# Side-chain swaps in a minibinder against phosphoribosyl-ATP pyrophosphatase

The target is phosphoribosyl-ATP pyrophosphatase from Gammaproteobacteria.

Target sequence: MPGGRRAAVRQRRRLRPRDGLELQPEGTRRGGGDRVSNEGNGASADFLLELEAVIRSRAEAAPQESYTARLLGEGIQRVAQKFGEESVELALAAAAGDPRAVRAEAADVLYHLLVLLEGAGVSLAEVLEELRSRR

Starting binder: MTELELVKKLEKVFKSAKNANENFFKTSEILEEYKEENGAEEHLKATKKLVKYYEKVSEKTKDEKIKRKSQKLVPSFNVSEAVIEIEIRRAQ

The two are predicted to dock like this:
Amino acid sequence: MPGGRRAAVRQRRRLRPRDGLELQPEGTRRGGGDRVSNEGNGASADFLLELEAVIRSRAEAAPQESYTARLLGEGIQRVAQKFGEESVELALAAAAGDPRAVRAEAADVLYHLLVLLEGAGVSLAEVLEELRSRR
Amino acid sequence: MTELELVKKLEKVFKSAKNANENFFKTSEILEEYKEENGAEEHLKATKKLVKYYEKVSEKTKDEKIKRKSQKLVPSFNVSEAVIEIEIRRAQ
Repeated sequence: MPGGRRAAVRQRRRLRPRDGLELQPEGTRRGGGDRVSNEGNGASADFLLELEAVIRSRAEAAPQESYTARLLGEGIQRVAQKFGEESVELALAAAAGDPRAVRAEAADVLYHLLVLLEGAGVSLAEVLEELRSRR
Repeated sequence: MTELELVKKLEKVFKSAKNANENFFKTSEILEEYKEENGAEEHLKATKKLVKYYEKVSEKTKDEKIKRKSQKLVPSFNVSEAVIEIEIRRAQ
């Protein structure tokens, strides 16, 4: 999500963001079916893994170095409280019918879910495996 | 724009925005302009300072509306900070 109305050059290849986990390259074929399906658009799953890595490095930092480090240092109860607060903000944005706010709040919820998992000692990969096991 | 000009613009947005969402969107636009002129490293530095600013306001203010707004802005710009770090790492 860009931080403002000034869009990237060419205003995104896709007019709709594609969120969600794209572990398979099949999700890269929007707007034109002949484009290379194995490239570029598989980055959604990689991006969440990159966020996890940033959060993990912040978990190793001193609490005063970042908000995330401080939150994790305050303990899992504080992390869980913060996740719940962000989740309420998302629900309120959805109830208000504000898609721009929903996108912003959903991004915050996803980030704080990853912070929660770090504080609980659970990797994103483990959560994905849990999902796969529920067939 | 210079860092001083950035700070003045961001303070003006903070004082005038109706709610945290409006504040976030307007501030993000100004920060994107700042990045275009000064680069991703300066963008990251400014975003870190902004998060700390909102943290201080949230801890010290006696105005509950200002406290609530700053508390909501802290996590939002902390997420921006993490994304900027990813962008910088990818460019290496």

Every structure and effect reported here is computed from a model of the complex, not measured.

## Step 1: E29Y

The predicted effect of E29Y on affinity is detrimental. Glu29, in the binder's second helix, only grazes the target's Gly4 and Arg5. The tyrosine finds no lasting partner, and the binder shifts position. Such faint contacts do not explain the loss, and the starting binder remains the parent sequence.

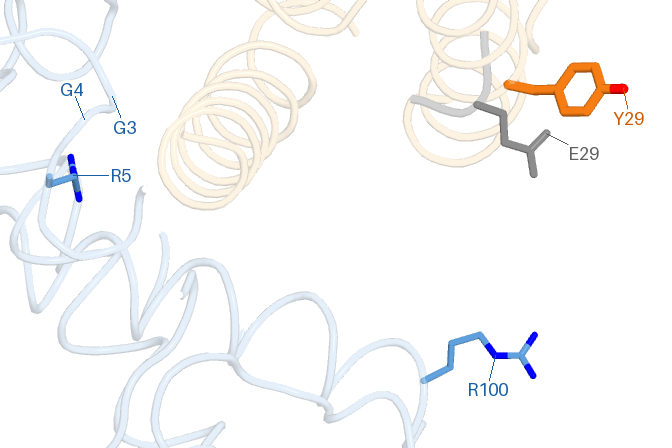
E29Y is shown near the target's Gly4, Arg5 and Arg100, with the old side chain gray, the new one orange and target residues blue. These views use one predicted model apiece and draw its polar contacts as dashes; only those that persist from model to model count as bonds in the text.

## Step 2: E85R

For E85R, the predicted binding verdict is unfavorable. Glu85, in the binder's fourth helix, forms a salt bridge with the target's Arg58, and the swap puts two positive charges side by side. Repulsion probably outweighs the gains in the shifted complex, which include a salt bridge from binder Glu29 to target Arg100. Glu85 stays.

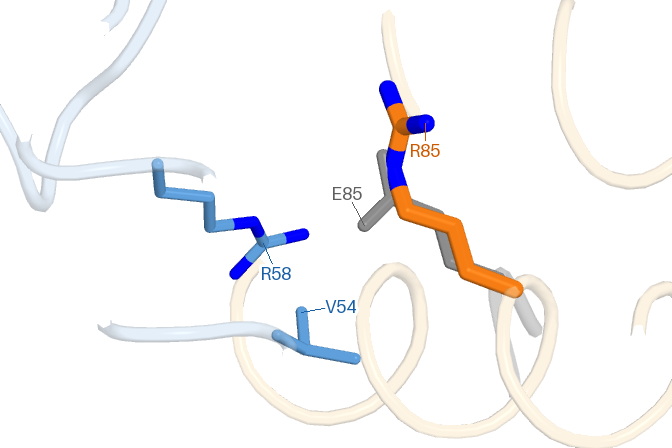
E85R is shown with the target's Val54 and Arg58.

## Step 3: F25E, V74Y, P75K

Introduced together, F25E, V74Y and P75K leave predicted binding about the same. Binder position 25 gives up its packing against the target's Arg100 and Ala104, Tyr74 keeps the valine's contact with target Tyr67, and Lys75 trades the proline's packing for a salt bridge to target Glu86. The binder moves, losing hydrogen bonds to target Asp108 and Tyr111 but gaining one to the backbone of Glu65. Gains and losses may cancel, and the parent sequence is unchanged.

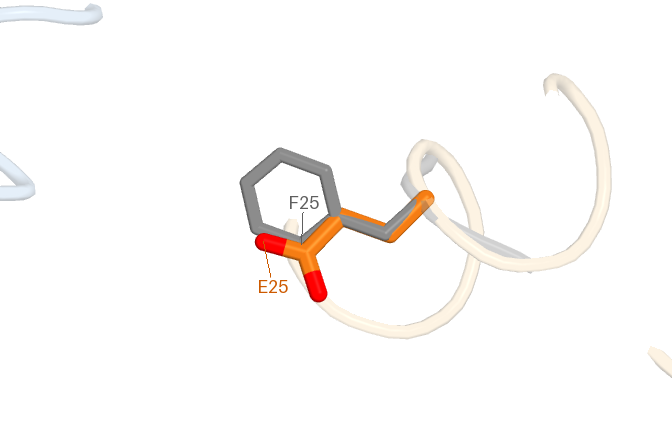
F25E is shown with the old binder laid onto the new pose and no target residue close enough to draw.

## Step 4: I86V

With I86V, predicted binding moves upward. The binder's Ile86 lies against the target's Phe47, Glu50, Leu51 and Val54, and valine, one carbon smaller, keeps the first three. As the binder resettles, its Val79 meets target Asp108 and its Arg90 rests against target Glu50, although contacts to Tyr67 and Tyr111 lapse. The smaller side chain may let the fourth helix sit more comfortably. This variant becomes the parent sequence.

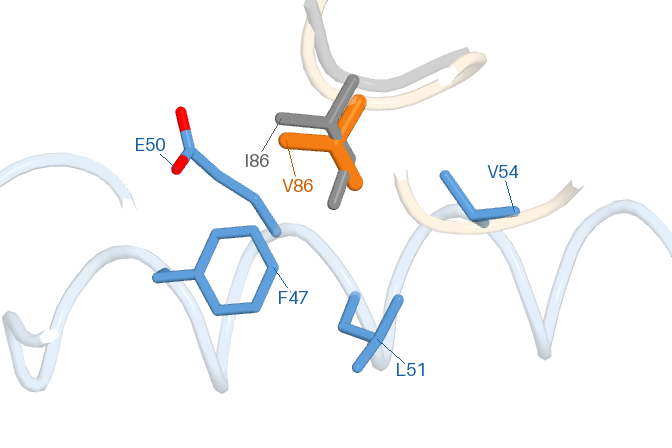
I86V is shown with the target's Phe47, Glu50, Leu51 and Val54.

## Step 5: K48Q, E81F, A82I, R89F

The combination of K48Q, E81F, A82I and R89F is predicted to hurt binding severely. Gln48 removes a positive charge near the target's Arg58, but Phe81 forfeits a salt bridge to that arginine, and Phe89 loses contact with target Val54 and Ser57. Neither ring finds a steady partner. In the displaced binder, Ile82 touches target Leu51 and Val54 instead of Tyr111. Lost polar contacts and added bulk are both plausible causes, and the set is dropped.

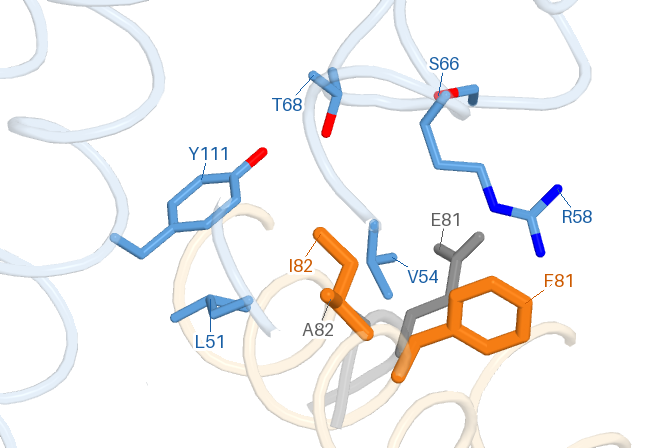
A82I and E81F are shown with the target's Leu51, Val54, Arg58 and Tyr111.

## Step 6: N78L

The binder bearing N78L is expected to hold the target far less well than the parent sequence. Asn78, in the fourth helix, hydrogen-bonds to the target's Arg58 and Thr68. Leucine still lies against target Tyr67 and bonds to Arg58 through its backbone, but its side chain cannot form hydrogen bonds. Since the two residues are similar in size, the site seems to need the amide. Asn78 stays.

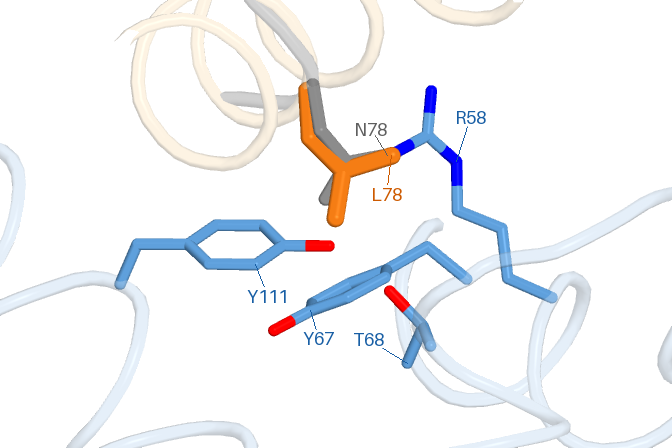
N78L is shown with the target's Arg58, Tyr67, Thr68 and Tyr111, the old binder laid onto the new pose.

## Step 7: L4K, N21L, P75A

The modelled effect of L4K, N21L and P75A on affinity is beneficial. Binder position 4 has no lasting target contact before or after. Leu21 settles against the target's Ala101, which asparagine only brushed, and position 75 exchanges target Lys82 for Tyr67. Leucine suits a small nonpolar neighbor, and alanine suits a helix better than proline, but no swap can be credited alone. All three enter the parent sequence.

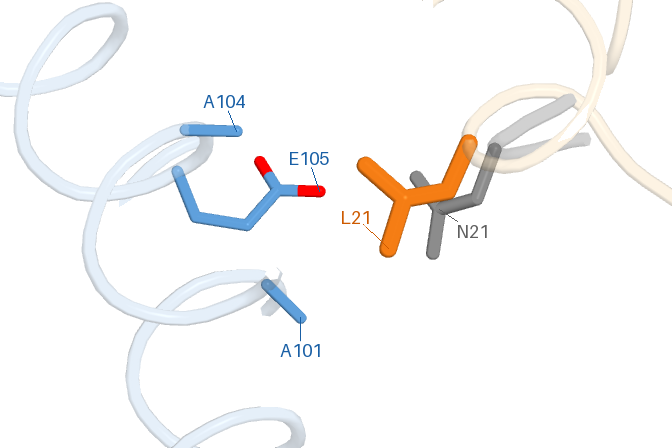
N21L is shown with the target's Ala101, Ala104 and Glu105.

## Step 8: E36L, V83L, R89W, R90V

For E36L, V83L, R89W and R90V together, the predicted verdict is strongly unfavorable. The model cannot place this binder reliably, so its new contacts are unknown. In the parent sequence, Glu36 has no steady partner, Val83 touches the target's Phe47, Arg89 hydrogen-bonds to target Ser57, and Arg90 pairs with target Glu50. Removing both arginines may cost the fourth helix its hold at this end. None of the swaps is kept.

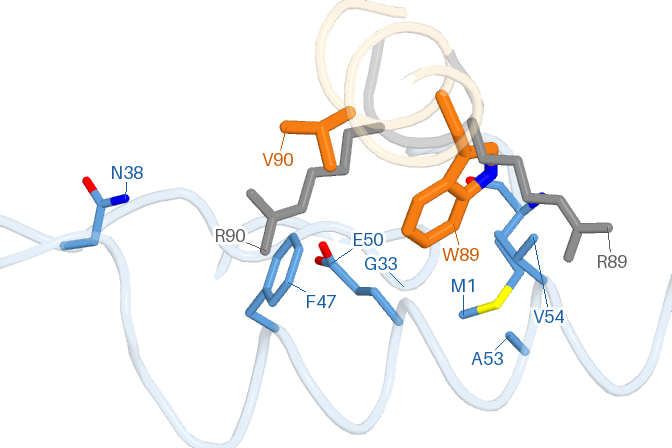
R89W and R90V are shown with the target's Phe47, Glu50, Ala53 and Val54.

## Step 9: S70A

When introduced into this binder, S70A has essentially no effect on predicted binding. Position 70 belongs to the fourth helix, but neither serine nor alanine engages the target there, which fits the neutral result. The parent sequence keeps Ser70.

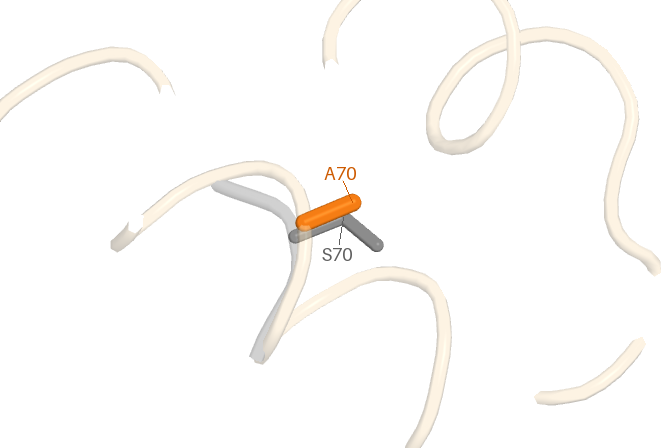
S70A is shown with no target residue close enough to draw.

## Step 10: N78P, A82L, E87D

With N78P, A82L and E87D, predicted binding moves sharply downward, and no dependable complex emerges. Proline cannot make the hydrogen bonds of binder Asn78 and tends to distort a helix. Leucine adds bulk where binder Ala82 meets the target's Tyr111, while binder Glu87 had only glancing contacts. The first two swaps are the likelier causes, and all three are discarded.

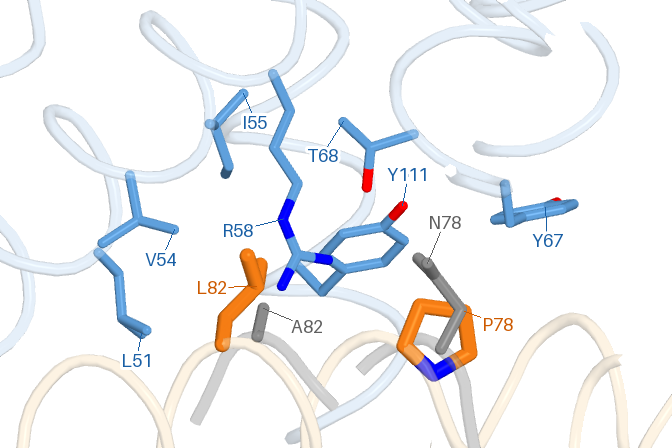
A82L and N78P are shown with the target's Leu51, Val54, Arg58, Tyr67, Thr68 and Tyr111.

## Step 11: E3D, L21Y, A75P, V86I

The set E3D, L21Y, A75P and V86I is predicted to hurt binding greatly. Binder position 3 stays out of contact, and Tyr21 leaves the target's Ala101 to hydrogen-bond with Arg100. Pro75 turns from target Tyr67 to Lys82, while Ile86 touches the same residues that valine does in this parent. The binder slides, and its Lys72 exchanges salt bridges to target Glu86 and Asp108 for one to Glu89. Undoing two earlier swaps may contribute, and the parent sequence stands.

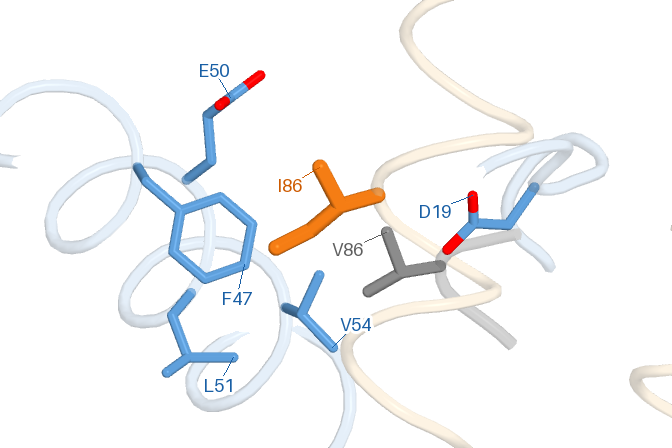
V86I is shown with the target's Phe47, Glu50, Leu51 and Val54.

## Step 12: A75M, V79I, E85F, R90S

The binder bearing A75M, V79I, E85F and R90S is expected to bind far more weakly than the parent sequence. Each enlarged side chain reaches more of the target: Met75 adds Lys82, Glu86 and His112, Ile79 adds Asp108, and Phe85 adds Pro17. Ser90, however, loses the salt bridge to target Glu50, and binder Val86 parts from target Leu51 as the binder moves. Extra contact evidently need not mean a better fit. The swaps are rejected.

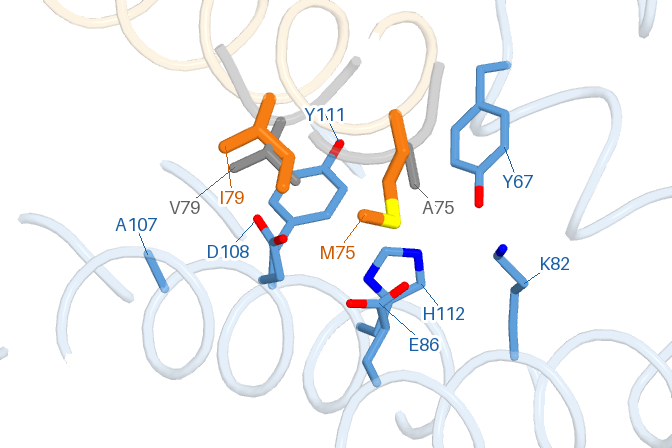
A75M and V79I are shown with the target's Tyr67, Lys82, Glu86, Asp108, Tyr111 and His112.

## Step 13: E36D, Q71L, E85K, R89A

The computed effect of E36D, Q71L, E85K and R89A on affinity is strongly detrimental, with the binder's placement left uncertain. Binder Glu36 and Gln71 had little or no target contact. Lys85 may bring a positive charge near the target's Arg58, as arginine did in step 2, and Ala89 cannot hydrogen-bond to target Ser57. The parent sequence is retained.

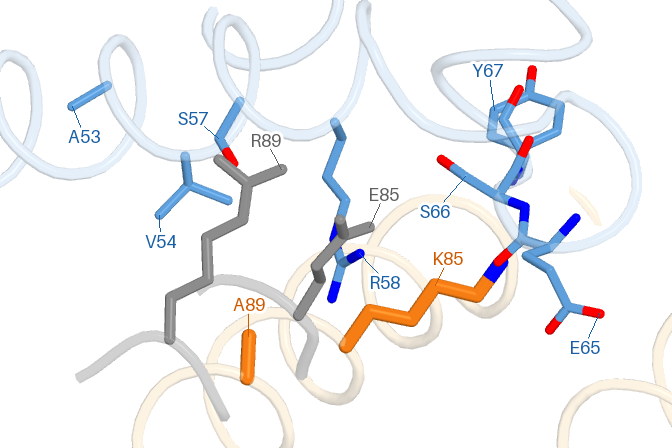
E85K and R89A are shown with the target's Val54, Ser57 and Arg58.

## Step 14: F25I, E32R, A82K, E87M

For F25I, E32R, A82K and E87M, the predicted verdict is heavily unfavorable, and the model settles on no trustworthy arrangement. Binder Glu32 and Glu87 contributed little contact. Ile25 replaces a ring that lay against the target's Arg100 and Ala104, and Lys82 puts a long, charged side chain where alanine met target Tyr111. That lysine may fit poorly, but its effect is not isolated. Nothing carries forward.

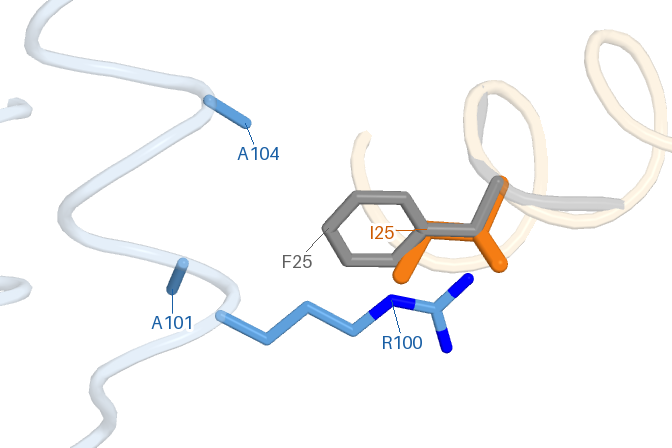
F25I is shown with the target's Arg100, Ala101 and Ala104, the variant laid onto the earlier design's pose.

## Step 15: K8E, L10A, H43A, E55M

Introduced together, K8E, L10A, H43A and E55M improve predicted binding. The first three have no steady target contact before or after. In the third helix, Met55 gives up a salt bridge to the target's Arg70 and lies against it instead, while binder Glu59 takes over the charge pairing. The arginine may benefit from having both a nonpolar neighbor and an acidic partner, though the other swaps could act through the binder's fold. All four join the parent sequence.

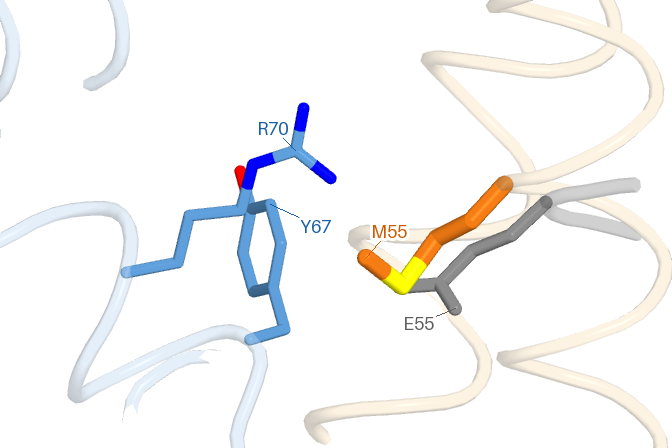
E55M is shown with the target's Tyr67 and Arg70.

## Step 16: E32V, M55Q, S76G

With E32V, M55Q and S76G, predicted binding moves steeply downward. Binder position 32 remains without a partner, Gln55 only skims the target's Arg70, and Gly76 lacks the hydroxyl that bonded to target Asp108. Glycine may also loosen the fourth helix. Either weakened contact could matter, and the set is dropped.

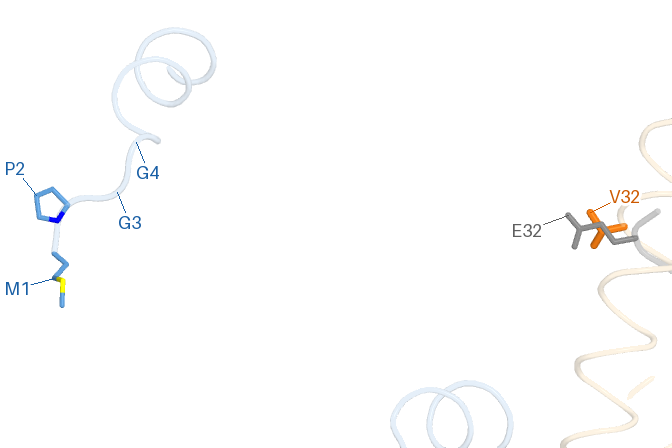
E32V is shown with the target's Met1, Pro2, Gly3 and Gly4.

## Step 17: F25E, A82M, R89Y

The combination of F25E, A82M and R89Y is predicted to hurt binding substantially. Glu25 pairs with the target's Arg100, but binder Glu29 loses that same salt bridge. Met82 reaches target Leu51, Val54 and Arg58 as well as Tyr111, while Tyr89 loses target Val54 and Ser57. The binder is displaced, and the backbone hydrogen bonds from its Asn78 and Glu81 to Arg58 disappear, perhaps because methionine wedges the helix away. The parent sequence stands.

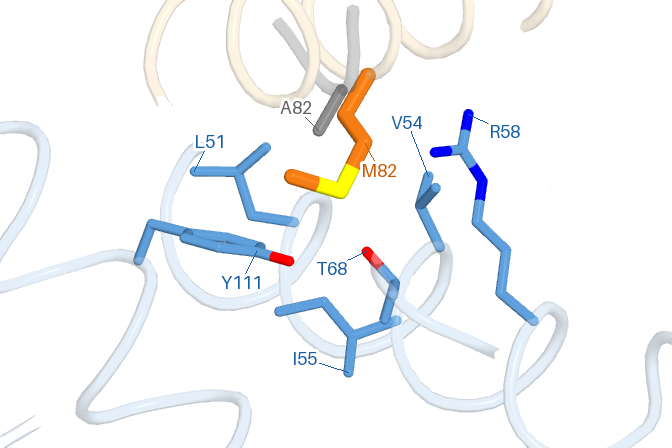
A82M is shown with the target's Leu51, Val54, Arg58 and Tyr111.

## Step 18: E36R, A82Y, R89K

The binder bearing E36R, A82Y and R89K is expected to hold the target much less well than the parent sequence, and its position cannot be modelled with confidence. Binder Glu36 had no steady contact. Lys89 keeps the arginine's charge but may not reach the target's Ser57, and Tyr82 asks a ring to fit where a methyl group sat. Crowding is a plausible cause, and the swaps are discarded.

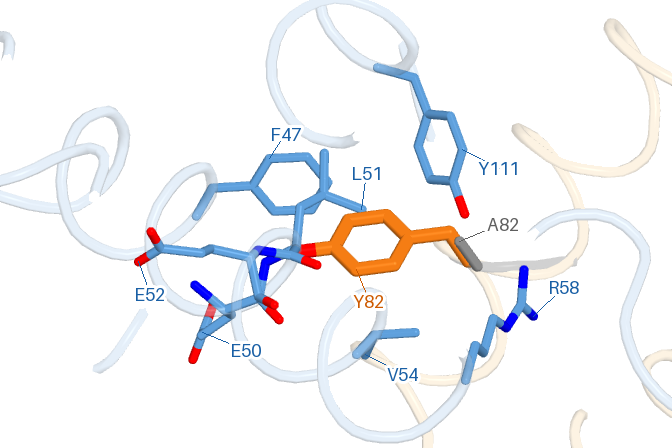
A82Y is shown with the target's Leu51, Val54, Arg58 and Tyr111, the variant laid onto the earlier design's pose.

## Step 19: L21K, E36L, N78Y

The predicted effect of L21K, E36L and N78Y on affinity is severely detrimental. Lys21 scarcely reaches the target's Ala101, and Leu36 has no steady partner. Tyr78 makes broad contact and bonds to target Ser66 and the Tyr67 backbone, but loses the asparagine's side-chain hydrogen bonds to target Arg58, Thr68 and Tyr111. Binder Met55 also leaves target Arg70. As in step 6, the amide seems hard to replace, and the set is not kept.

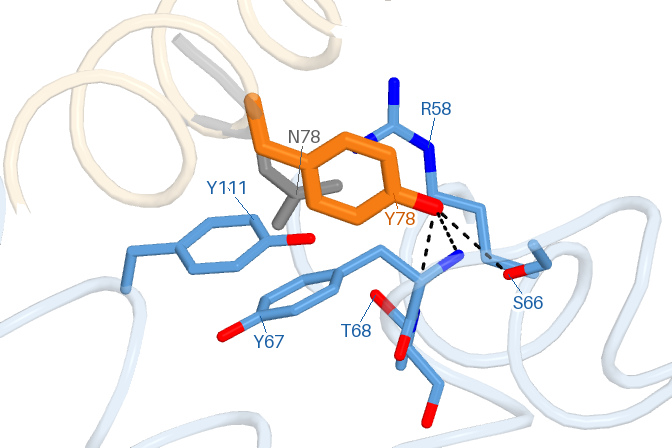
N78Y is shown with the target's Arg58, Ser66, Tyr67, Thr68 and Tyr111.

## The resulting binder

The best design is the one from step 15, carrying L4K, K8E, L10A, N21L, H43A, E55M, P75A and I86V. Its interface is modelled with confidence, and its predicted binding is far better than that of the starting binder.

Final sequence: MTEKELVEKAEKVFKSAKNALENFFKTSEILEEYKEENGAEEALKATKKLVKYYMKVSEKTKDEKIKRKSQKLVASFNVSEAVIEVEIRRAQ

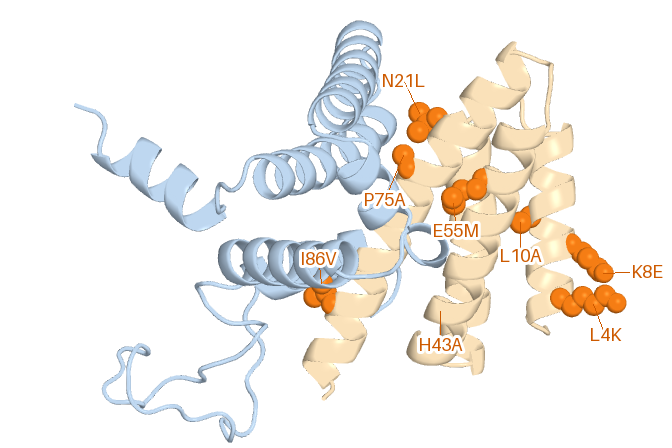
The final complex is shown with the target pale blue, the binder pale orange and the side chains that differ from the start as orange spheres.

## What this target wants

The predictions favor an interface carried by the binder's fourth helix. At its center, they favor Asn78, hydrogen-bonded to the target's Arg58, Thr68 and Tyr111, with acidic binder residues at 81 and 85 to pair with Arg58. Nearby nonpolar side chains do well when compact: binder Val79 and Ala82 against target Tyr111, and binder Val83 and Val86 against target Phe47. Single swaps support the choices at 78, 85 and 86, while the rest is inferred from grouped swaps and modelled contacts.

Around this center, the favored design offers Lys72 to the target's Glu86, Glu105 and Asp108, Ser76 to Asp108, Arg89 to Ser57 and Arg90 to Glu50. Its second and third helices add Leu21 against target Ala101, and give each of two target arginines a nonpolar and an acidic partner: Phe25 and Glu29 for Arg100, and Met55 and Glu59 for Arg70.

The predictions argue against a positive charge at binder position 85 and against replacing Asn78. They also discourage enlarging Ala82 or replacing Arg89 or Arg90, since every such variant fares far worse, though always alongside other swaps. Bulkier side chains that touch more of the target are not favored when hydrogen bonds and salt bridges are lost along the way.